Nanobody variants against a four helix bundle protein from Bacteroidota

The target is a four helix bundle protein from Bacteroidota, possibly one domain of it: MINFENNPLLQKTVQFSLDIIEYCELLDEKRKFVISNQLLRSATSIGANAFEAQNPHSRKDFINKIKIAAKEVEETKYWLFLCKHATSYPFNDKLELQITEIGKIIYKILSTSLSKDNPNNI

The starting binder is a nanobody, numbered sequentially along its chain: EVQLVESGGGLVQPGGSLTLSCAASGSDFTDLSIAWYRQAPGKKRELVAGILFRGKTYYMDSVKGRFTISRDNAKNSVYLQMNSLRAEDTAVYYCAALLAGPEFLEYWGQGTLVTVSS

Folding the sequences together gives this model.
């Protein structure tokens, strides 16, 4: 059973996914279809992998799911970076803050899991 | 700290070719995603092409088929091969980088001028 109410990573990734869907609708209105599609896929995959990590088959499987989420964080950062600096693109600084916050959580989980000093119990 | 230096700009006739380089120092180059932007006099800055640290590329429609972006990890460099140049390609070209990791860390070069004129 996934405990959404006590899991900040799951809560933040769901909210980010909803905000990204809304932003990608705006990009589509501005005819930025290629970047919109790429951003939507990578951003929503962060949360999908975070949810899968909550019921892993093993510690190795958990770490692999979190590594995949980290990869999607980096790709999402890149698409947002492109949008931020292209003048014809609308941009919302909230999205940059959200992905940074999610990234910090994911990288901390990876660091803890790889060191084996403080296993992640969330 | 990451430093980016663009080179390869210059004067070229319409239809000509030019190769821009973006050399990176001060960090793990394999962790950098790179984009080329350009800004013509009196115009707003626009995206040209990009390459993620994992190798995926992206091109604006106005340059697709004429420009090719590539990276050489051994030389810590990204290249923009510009073919079939047109007067509207005249601009200062900037490389910009995003560093992989938990922070949103951006770096910019100082630019290299490309002039396409007969």
């Amino acid at each position: 059973m996934i405990n959404f109410e006590n899991n900040p990573l799951l809560q933040k990734t769901v909210q980010f996914s909803l905000d990204i869907i809304e932003y990608c609708e705006l990009l589509d209105e501005k005819r930025k279809f290629v970047i919109s599609n790429q951003l939507l896929r990578s951003a929503t995959s962060i949360g999908a992998n975070a949810f899968e990590a909550q019921n892993p088959h093993s510690r190795k499987d958990f770490i692999n799911k979190i590594k995949i989420a980290a990869k999607e964080v980096e790709e999402t950062k890149y698409w947002l970076f492109l949008c931020k600096h292209a003048t014809s693109y609308p941009f919302n600084d909230k999205l940059e803050l959200q992905i940074t916050e999610i990234g910090k959580i994911i990288y901390k989980i990876l660091s803890t899991s790889l060191s084996k000093d403080n296993p992640n119990n969330i | 700290e990451v430093q980016l230096v663009e080179s390869g700009g210059g004067l070229v006739q319409p239809g000509g070719s030019l190769t821009l380089s973006c050399a990176a120092s001060g960090s793990d180059f394999t962790d950098l995603s790179i984009a080329w932007y350009r800004q013509a006099p009196g115009k707003k800055r626009e995206l040209v092409a990009g390459i993620l640290f994992r190798g995926k590329t992206y091109y604006m429609d106005s340059v697709k088929g004429r420009f090719t972006i590539s990276r050489d990890n051994a030389k810590n460099s990204v290249y923009l091969q510009m073919n079939s140049l047109r007067a509207e390609d005249t601009a200062v070209y900037y490389c910009a980088a995003l560093l992989a990791g938990p922070e949103f860390l951006e770096y910019w070069g100082q630019g290299t001028l490309v002039t396409v004129s007969s």

All structures and binding outcomes here are computed predictions, not measurements.

Q: Trial 1 takes the starting binder as the template, meaning the best design so far, and makes I51V. Binder Ile51 hydrogen bonds through its backbone to target Tyr78. What happens?

A: The modelled interaction is essentially unchanged, and the template stays. Val51 makes the same backbone bond, which probably depends little on side-chain length.

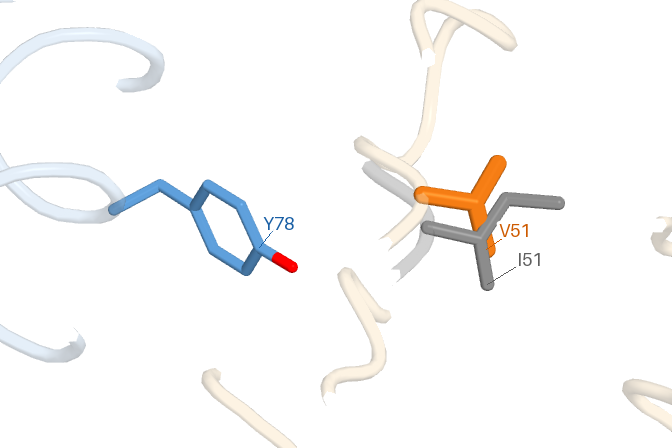
I51V beside target Tyr78, with the old side chain gray, the new one orange and the target's residues blue. Throughout, dashed lines are the polar contacts of just the one model drawn; the text counts only contacts that most of the models share.

Q: Trial 2 makes G50L. Binder Gly50 only grazes target Tyr78. What does a leucine do here?

A: The modelled interaction gets much weaker. Leu50 rests against target Tyr78 and Leu82, but its bulk probably crowds a spot where glycine lets the proteins sit close.

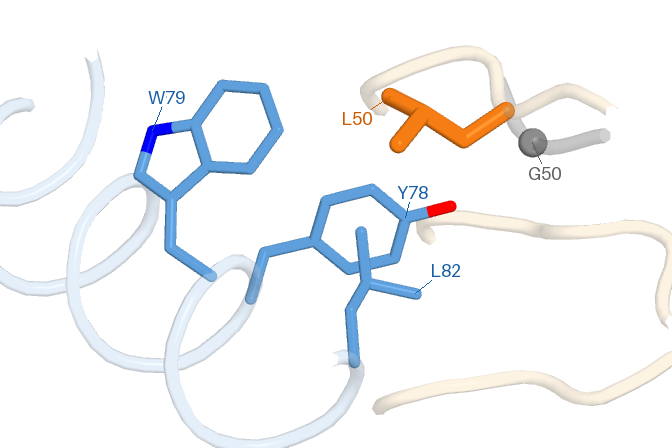
G50L with target Tyr78, Trp79 and Leu82.

Q: Trial 3 pairs R54E with L98M. Binder Arg54 lies against target Lys71, and binder Leu98 against target Lys77, Tyr78 and Phe81. How does the pair fare?

A: It weakens the modelled interaction. Glu54 still meets Lys71, while Met98 keeps Lys77 and Phe81 but loses Tyr78. Flexible methionine may fit less snugly, though neither substitution is tested alone.

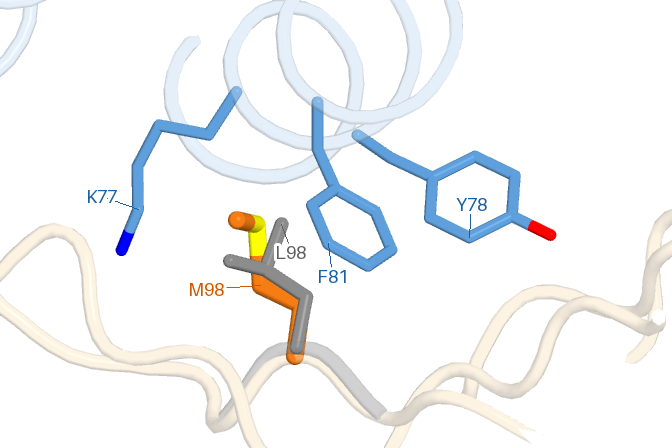
L98M with target Lys77, Tyr78 and Phe81.

Q: Trial 4 combines L52N, R54A, Y58L and L98P. Besides the contacts of Arg54 and Leu98 just described, binder Leu52 touches target Glu75, Tyr78 and Trp79, and binder Tyr58 touches target Ile35. What follows?

A: The modelled interaction is far weaker, and the binder cannot be placed reliably. Polar asparagine beside aromatic rings, or proline constraining the CDR3 backbone, could be responsible, but there are no dependable contacts to check.

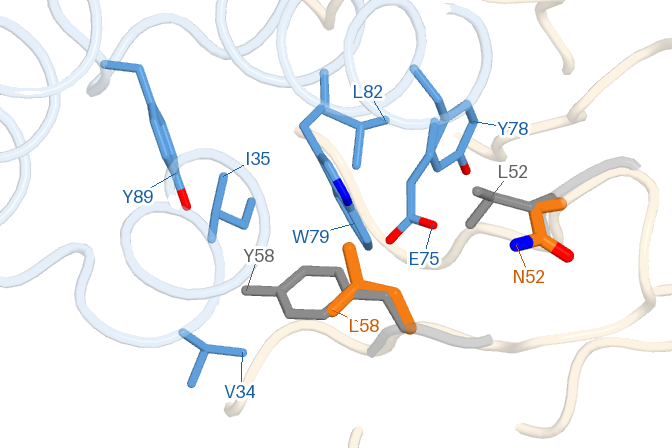
L52N and Y58L overlaid on the template's pose, near target Ile35, Glu75, Tyr78 and Trp79.

Q: Trial 5 makes A96L and L98G. Both binder residues touch target Phe81, and Leu98 also reaches target Lys77 and Tyr78. What comes of moving the bulk?

A: A much weaker modelled interaction results, with no trustworthy binding arrangement. Leu96 apparently cannot replace the side chain removed at 98.

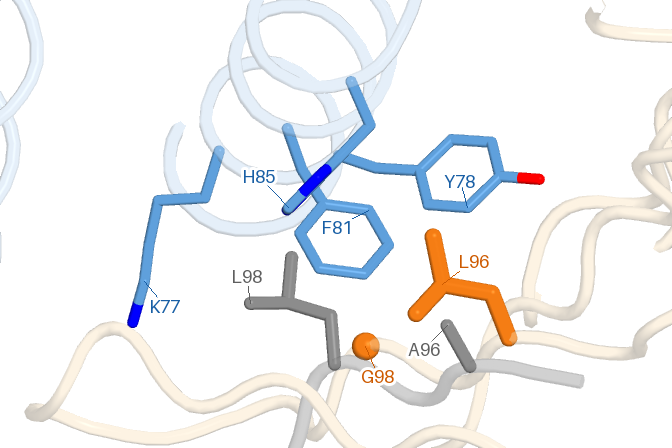
L98G and A96L with target Lys77, Tyr78, Phe81 and His85.

Q: Trial 6 makes T30S, I34V, R54N and E106F. In the binder, Thr30 has no lasting contact, the Ile34 backbone bonds to target Tyr78, and Arg54 meets target Lys71. Binder Glu106 touches target Phe81, hydrogen bonds to target His85 and forms a salt bridge with target Lys84. What is the result?

A: The modelled interaction gets weaker. Ser30 stays uninvolved, Val34 keeps the backbone bond and Asn54 loses Lys71. Phe106 touches Phe81 and His85 but gives up both polar links, a plausible cause.

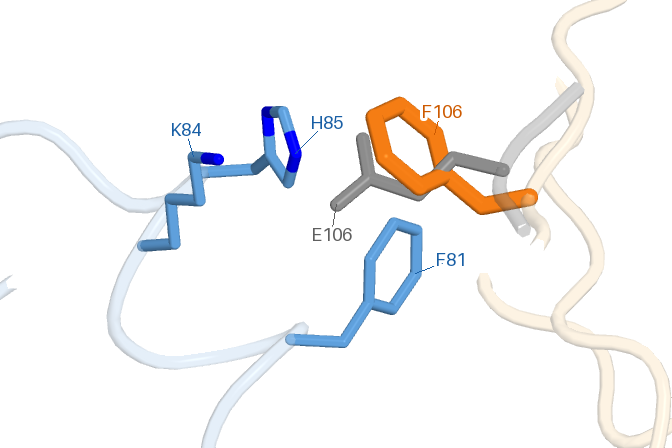
E106F with target Phe81, Lys84 and His85.

Q: Trial 7 makes L98G alone, removing the binder side chain that meets target Lys77, Tyr78 and Phe81. What is the effect?

A: The modelled interaction weakens sharply, and the binder's placement becomes uncertain. Glycine probably costs both hydrophobic packing and loop rigidity, which could suffice to explain trial 5.

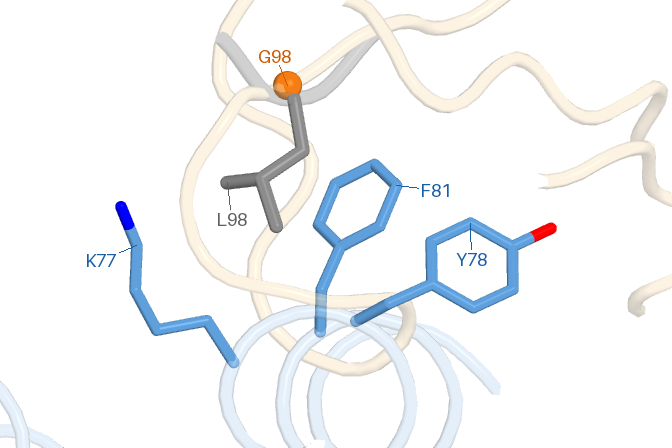
L98G overlaid on the template's pose, with target Lys77, Tyr78 and Phe81.

Q: Trial 8 makes E106F alone. Binder Glu106 bonds to target Lys84 and His85, but also sits near the like-charged target Glu96. Which way does the balance tip?

A: It tips toward a weaker modelled interaction. Phe106 lies against target Phe81 and His85, and binder Tyr58 gains a hydrogen bond to target Tyr78. Glutamate's polar links seem to be worth more than relief from any repulsion.

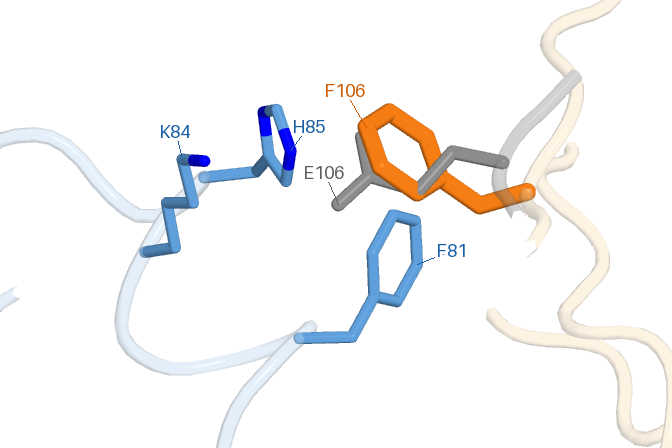
E106F beside target Phe81, Lys84 and His85.

Q: Trial 9 makes S33L and A97I. Binder Ser33 sits against target Tyr78, and binder Ala97 just brushes target Phe81. What do larger side chains bring?

A: They make the modelled interaction weaker. Neither gains a partner, and binder Phe53 and Ala100 lose contact with target Glu74. The added bulk may displace the neighbouring loops.

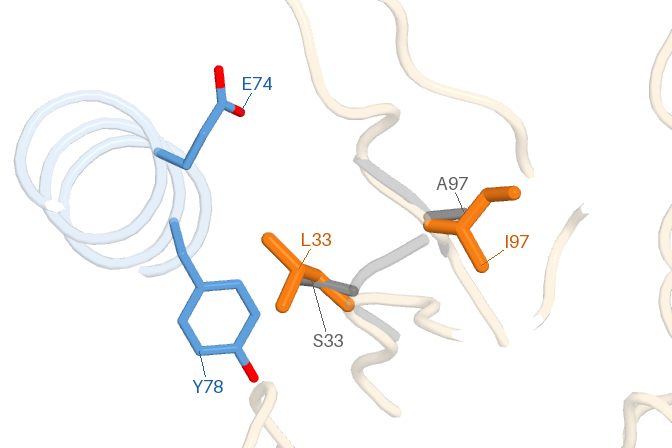
S33L and A97I with target Glu74 and Tyr78.

Q: Trial 10 makes R54T. Binder Arg54 lies against target Lys71. How does threonine compare?

A: The modelled interaction gets stronger, and this variant becomes the template. Thr54 hardly reaches Lys71. Binder Tyr58 gains a hydrogen bond to target Tyr78 and binder Met60 meets target Ile35, while binder Pro102 and Phe104 lose some packing. Removing a positive charge beside a lysine may help. Earlier replacements removed it too, but their accompanying substitutions could have masked any benefit.

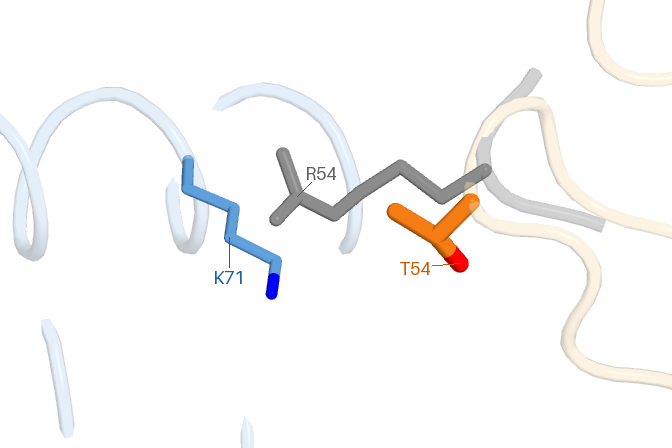
R54T beside target Lys71.

Q: Trial 11 makes I34G and L98V. The binder's Ile34 backbone bonds to target Tyr78, and its Leu98 touches target Lys77, Tyr78 and Phe81. What does shrinking both do?

A: It strengthens the modelled interaction, so both substitutions enter the template. Gly34 keeps the backbone bond, and Val98 touches only Phe81. Binder Ile51, Lys56 and Tyr58 gain contacts with target Tyr78, Trp79 and Val34, respectively, though Tyr58 leaves target Tyr78 and Leu82. The smaller residues may let CDR2 settle differently.

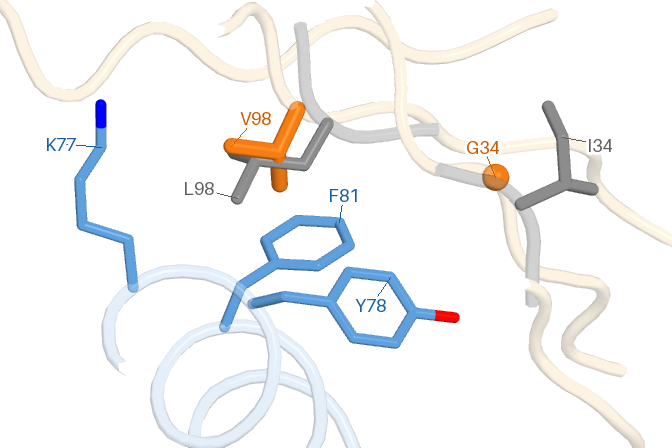
L98V and I34G with target Lys77, Tyr78 and Phe81.

Q: Trial 12 makes S33K and E103R. Binder Ser33 touches target Tyr78, while binder Glu103 has a backbone bond to target Lys77 and a salt bridge to target Lys104. How are the positive charges received?

A: The modelled interaction becomes much weaker. Lys33 gains a salt bridge and a hydrogen bond with target Glu74, which binder Phe53 no longer touches. Arg103 keeps the backbone bond but loses the bridge. Reversing a charge near target lysines is a likely cost, though crowding at 33 may contribute.

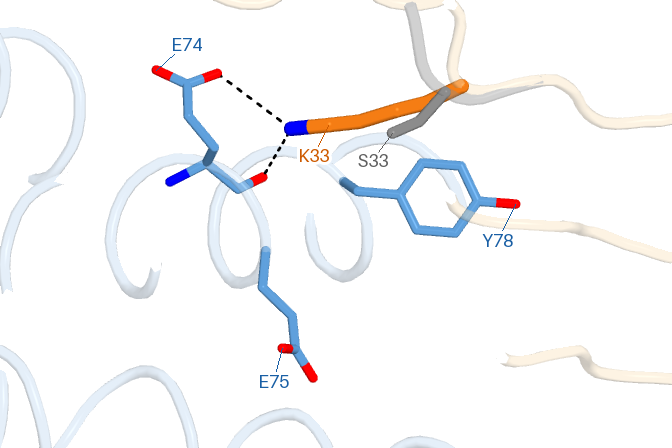
S33K with target Glu74, Glu75 and Tyr78.

Q: Trial 13 makes G34I. Binder Gly34 bonds to target Tyr78 through its backbone. Does restoring isoleucine matter?

A: Yes, the modelled interaction gets weaker. The bond survives, but binder Lys56 loses target Trp79, and binder Tyr58 loses target Val34 and Ile35. In this template, glycine seems to help indirectly, through the position of CDR2.

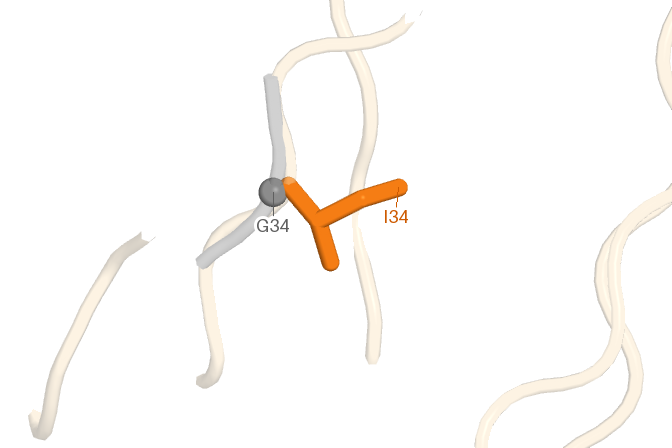
G34I, with no target residue near enough to draw.

Q: Trial 14 combines D31L, G34I, F53Y and Y58L. Binder Asp31 has no stable contact, and binder Gly34 has its backbone bond. Binder Phe53 touches target Lys71 and Glu74, while binder Tyr58 touches target Val34 and Ile35 and hydrogen bonds to target Tyr89. What is the net effect?

A: The modelled interaction is stronger, and all four substitutions are carried forward. Leu31 remains unengaged, Ile34 keeps the bond and Tyr53 retains Glu74. Leu58 loses the Tyr89 bond but nestles against target Val34, Ile35 and Trp79. Binder Ala35 and Met60 pick up target Tyr78 and Ile35, respectively. Leucine may suit this hydrophobic patch, but no single substitution can take the credit.

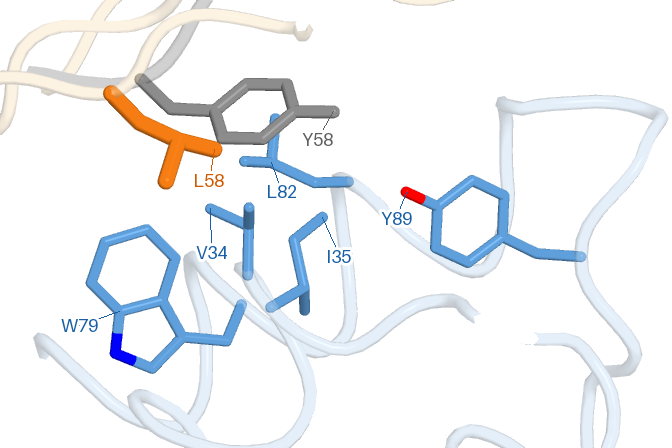
Y58L with target Val34, Ile35, Trp79, Leu82 and Tyr89.

Q: Trial 15 makes I34V, L52T, Y53E and G101L. Binder Leu52 touches target Glu75, Tyr78 and Trp79, and binder Tyr53 touches target Glu74. The binder's backbone bonds to target Tyr78 at Ile34, and to target Glu74 and Lys77 at Gly101. How does this set fare?

A: The modelled interaction weakens greatly. Val34 keeps its bond, but Thr52 retains only Tyr78, Glu53 scarcely reaches Glu74, and Leu101 bonds only to Lys77. Lost packing, the missing bond and repulsion between glutamates may all contribute.

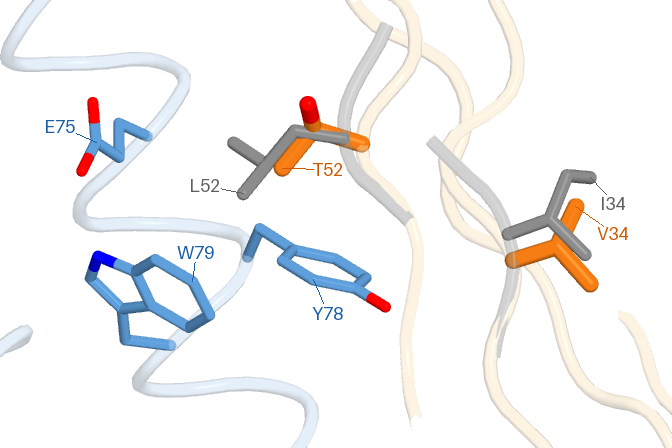
L52T and I34V with target Glu75, Tyr78 and Trp79.

Q: Trial 16 makes L52M and G101L. Binder Leu52 spans target Glu75, Tyr78 and Trp79, and binder Gly101 bonds to target Glu74 and Lys77. What happens?

A: The modelled interaction gets weaker. Met52 misses Trp79, and Leu101 again lacks the bond to Glu74. Leucine's branched shape may matter at 52, and glycine's backbone freedom at 101, but the effects are not separated.

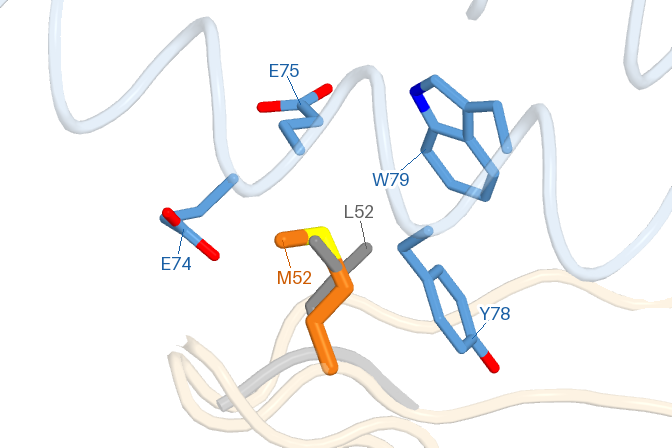
L52M with target Glu74, Glu75, Tyr78 and Trp79.

The best design overall comes from trial 14. It differs from the start by D31L, F53Y, R54T, Y58L and L98V, with position 34 back at isoleucine. Its modelled interaction is far stronger than the starting binder's, and its interface is predicted with confidence.

Its sequence is: EVQLVESGGGLVQPGGSLTLSCAASGSDFTLLSIAWYRQAPGKKRELVAGILYTGKTLYMDSVKGRFTISRDNAKNSVYLQMNSLRAEDTAVYYCAAVLAGPEFLEYWGQGTLVTVSS

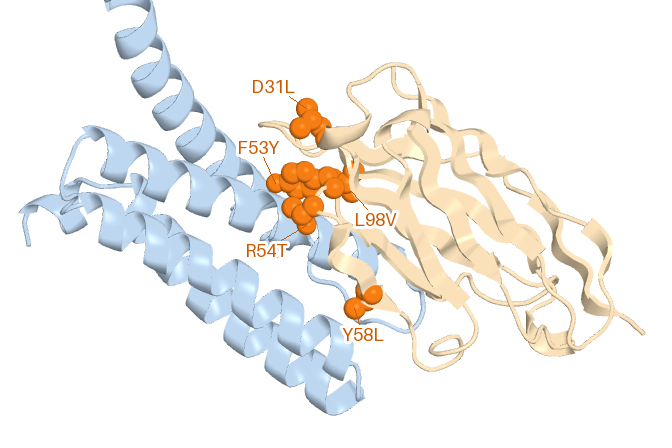
The whole final complex, with the target pale blue, the binder pale orange and side chains that differ from the start as orange spheres.

The predictions favor compact hydrophobic side chains against this target's helices: binder Leu52 on target Tyr78 and Trp79, binder Leu58 on target Val34, Ile35 and Trp79, and binder Val98 on target Phe81. Around them, they favor binder glutamates at 103 and 106 facing target Lys104 and Lys84, an aromatic ring at binder 53 beside target Glu74, and threonine over arginine at binder 54. Small residues appear to suit binder positions 33, 50 and 101.

In the binder, the predictions argue against adding bulk at 50, stripping the side chain from 98 and trading the charge at 106 for an aromatic ring, each shown by a single substitution. With less certainty, because the substitutions come in groups, they also disfavor polar residues at 52, a negative charge at 53 and a positive charge at 103.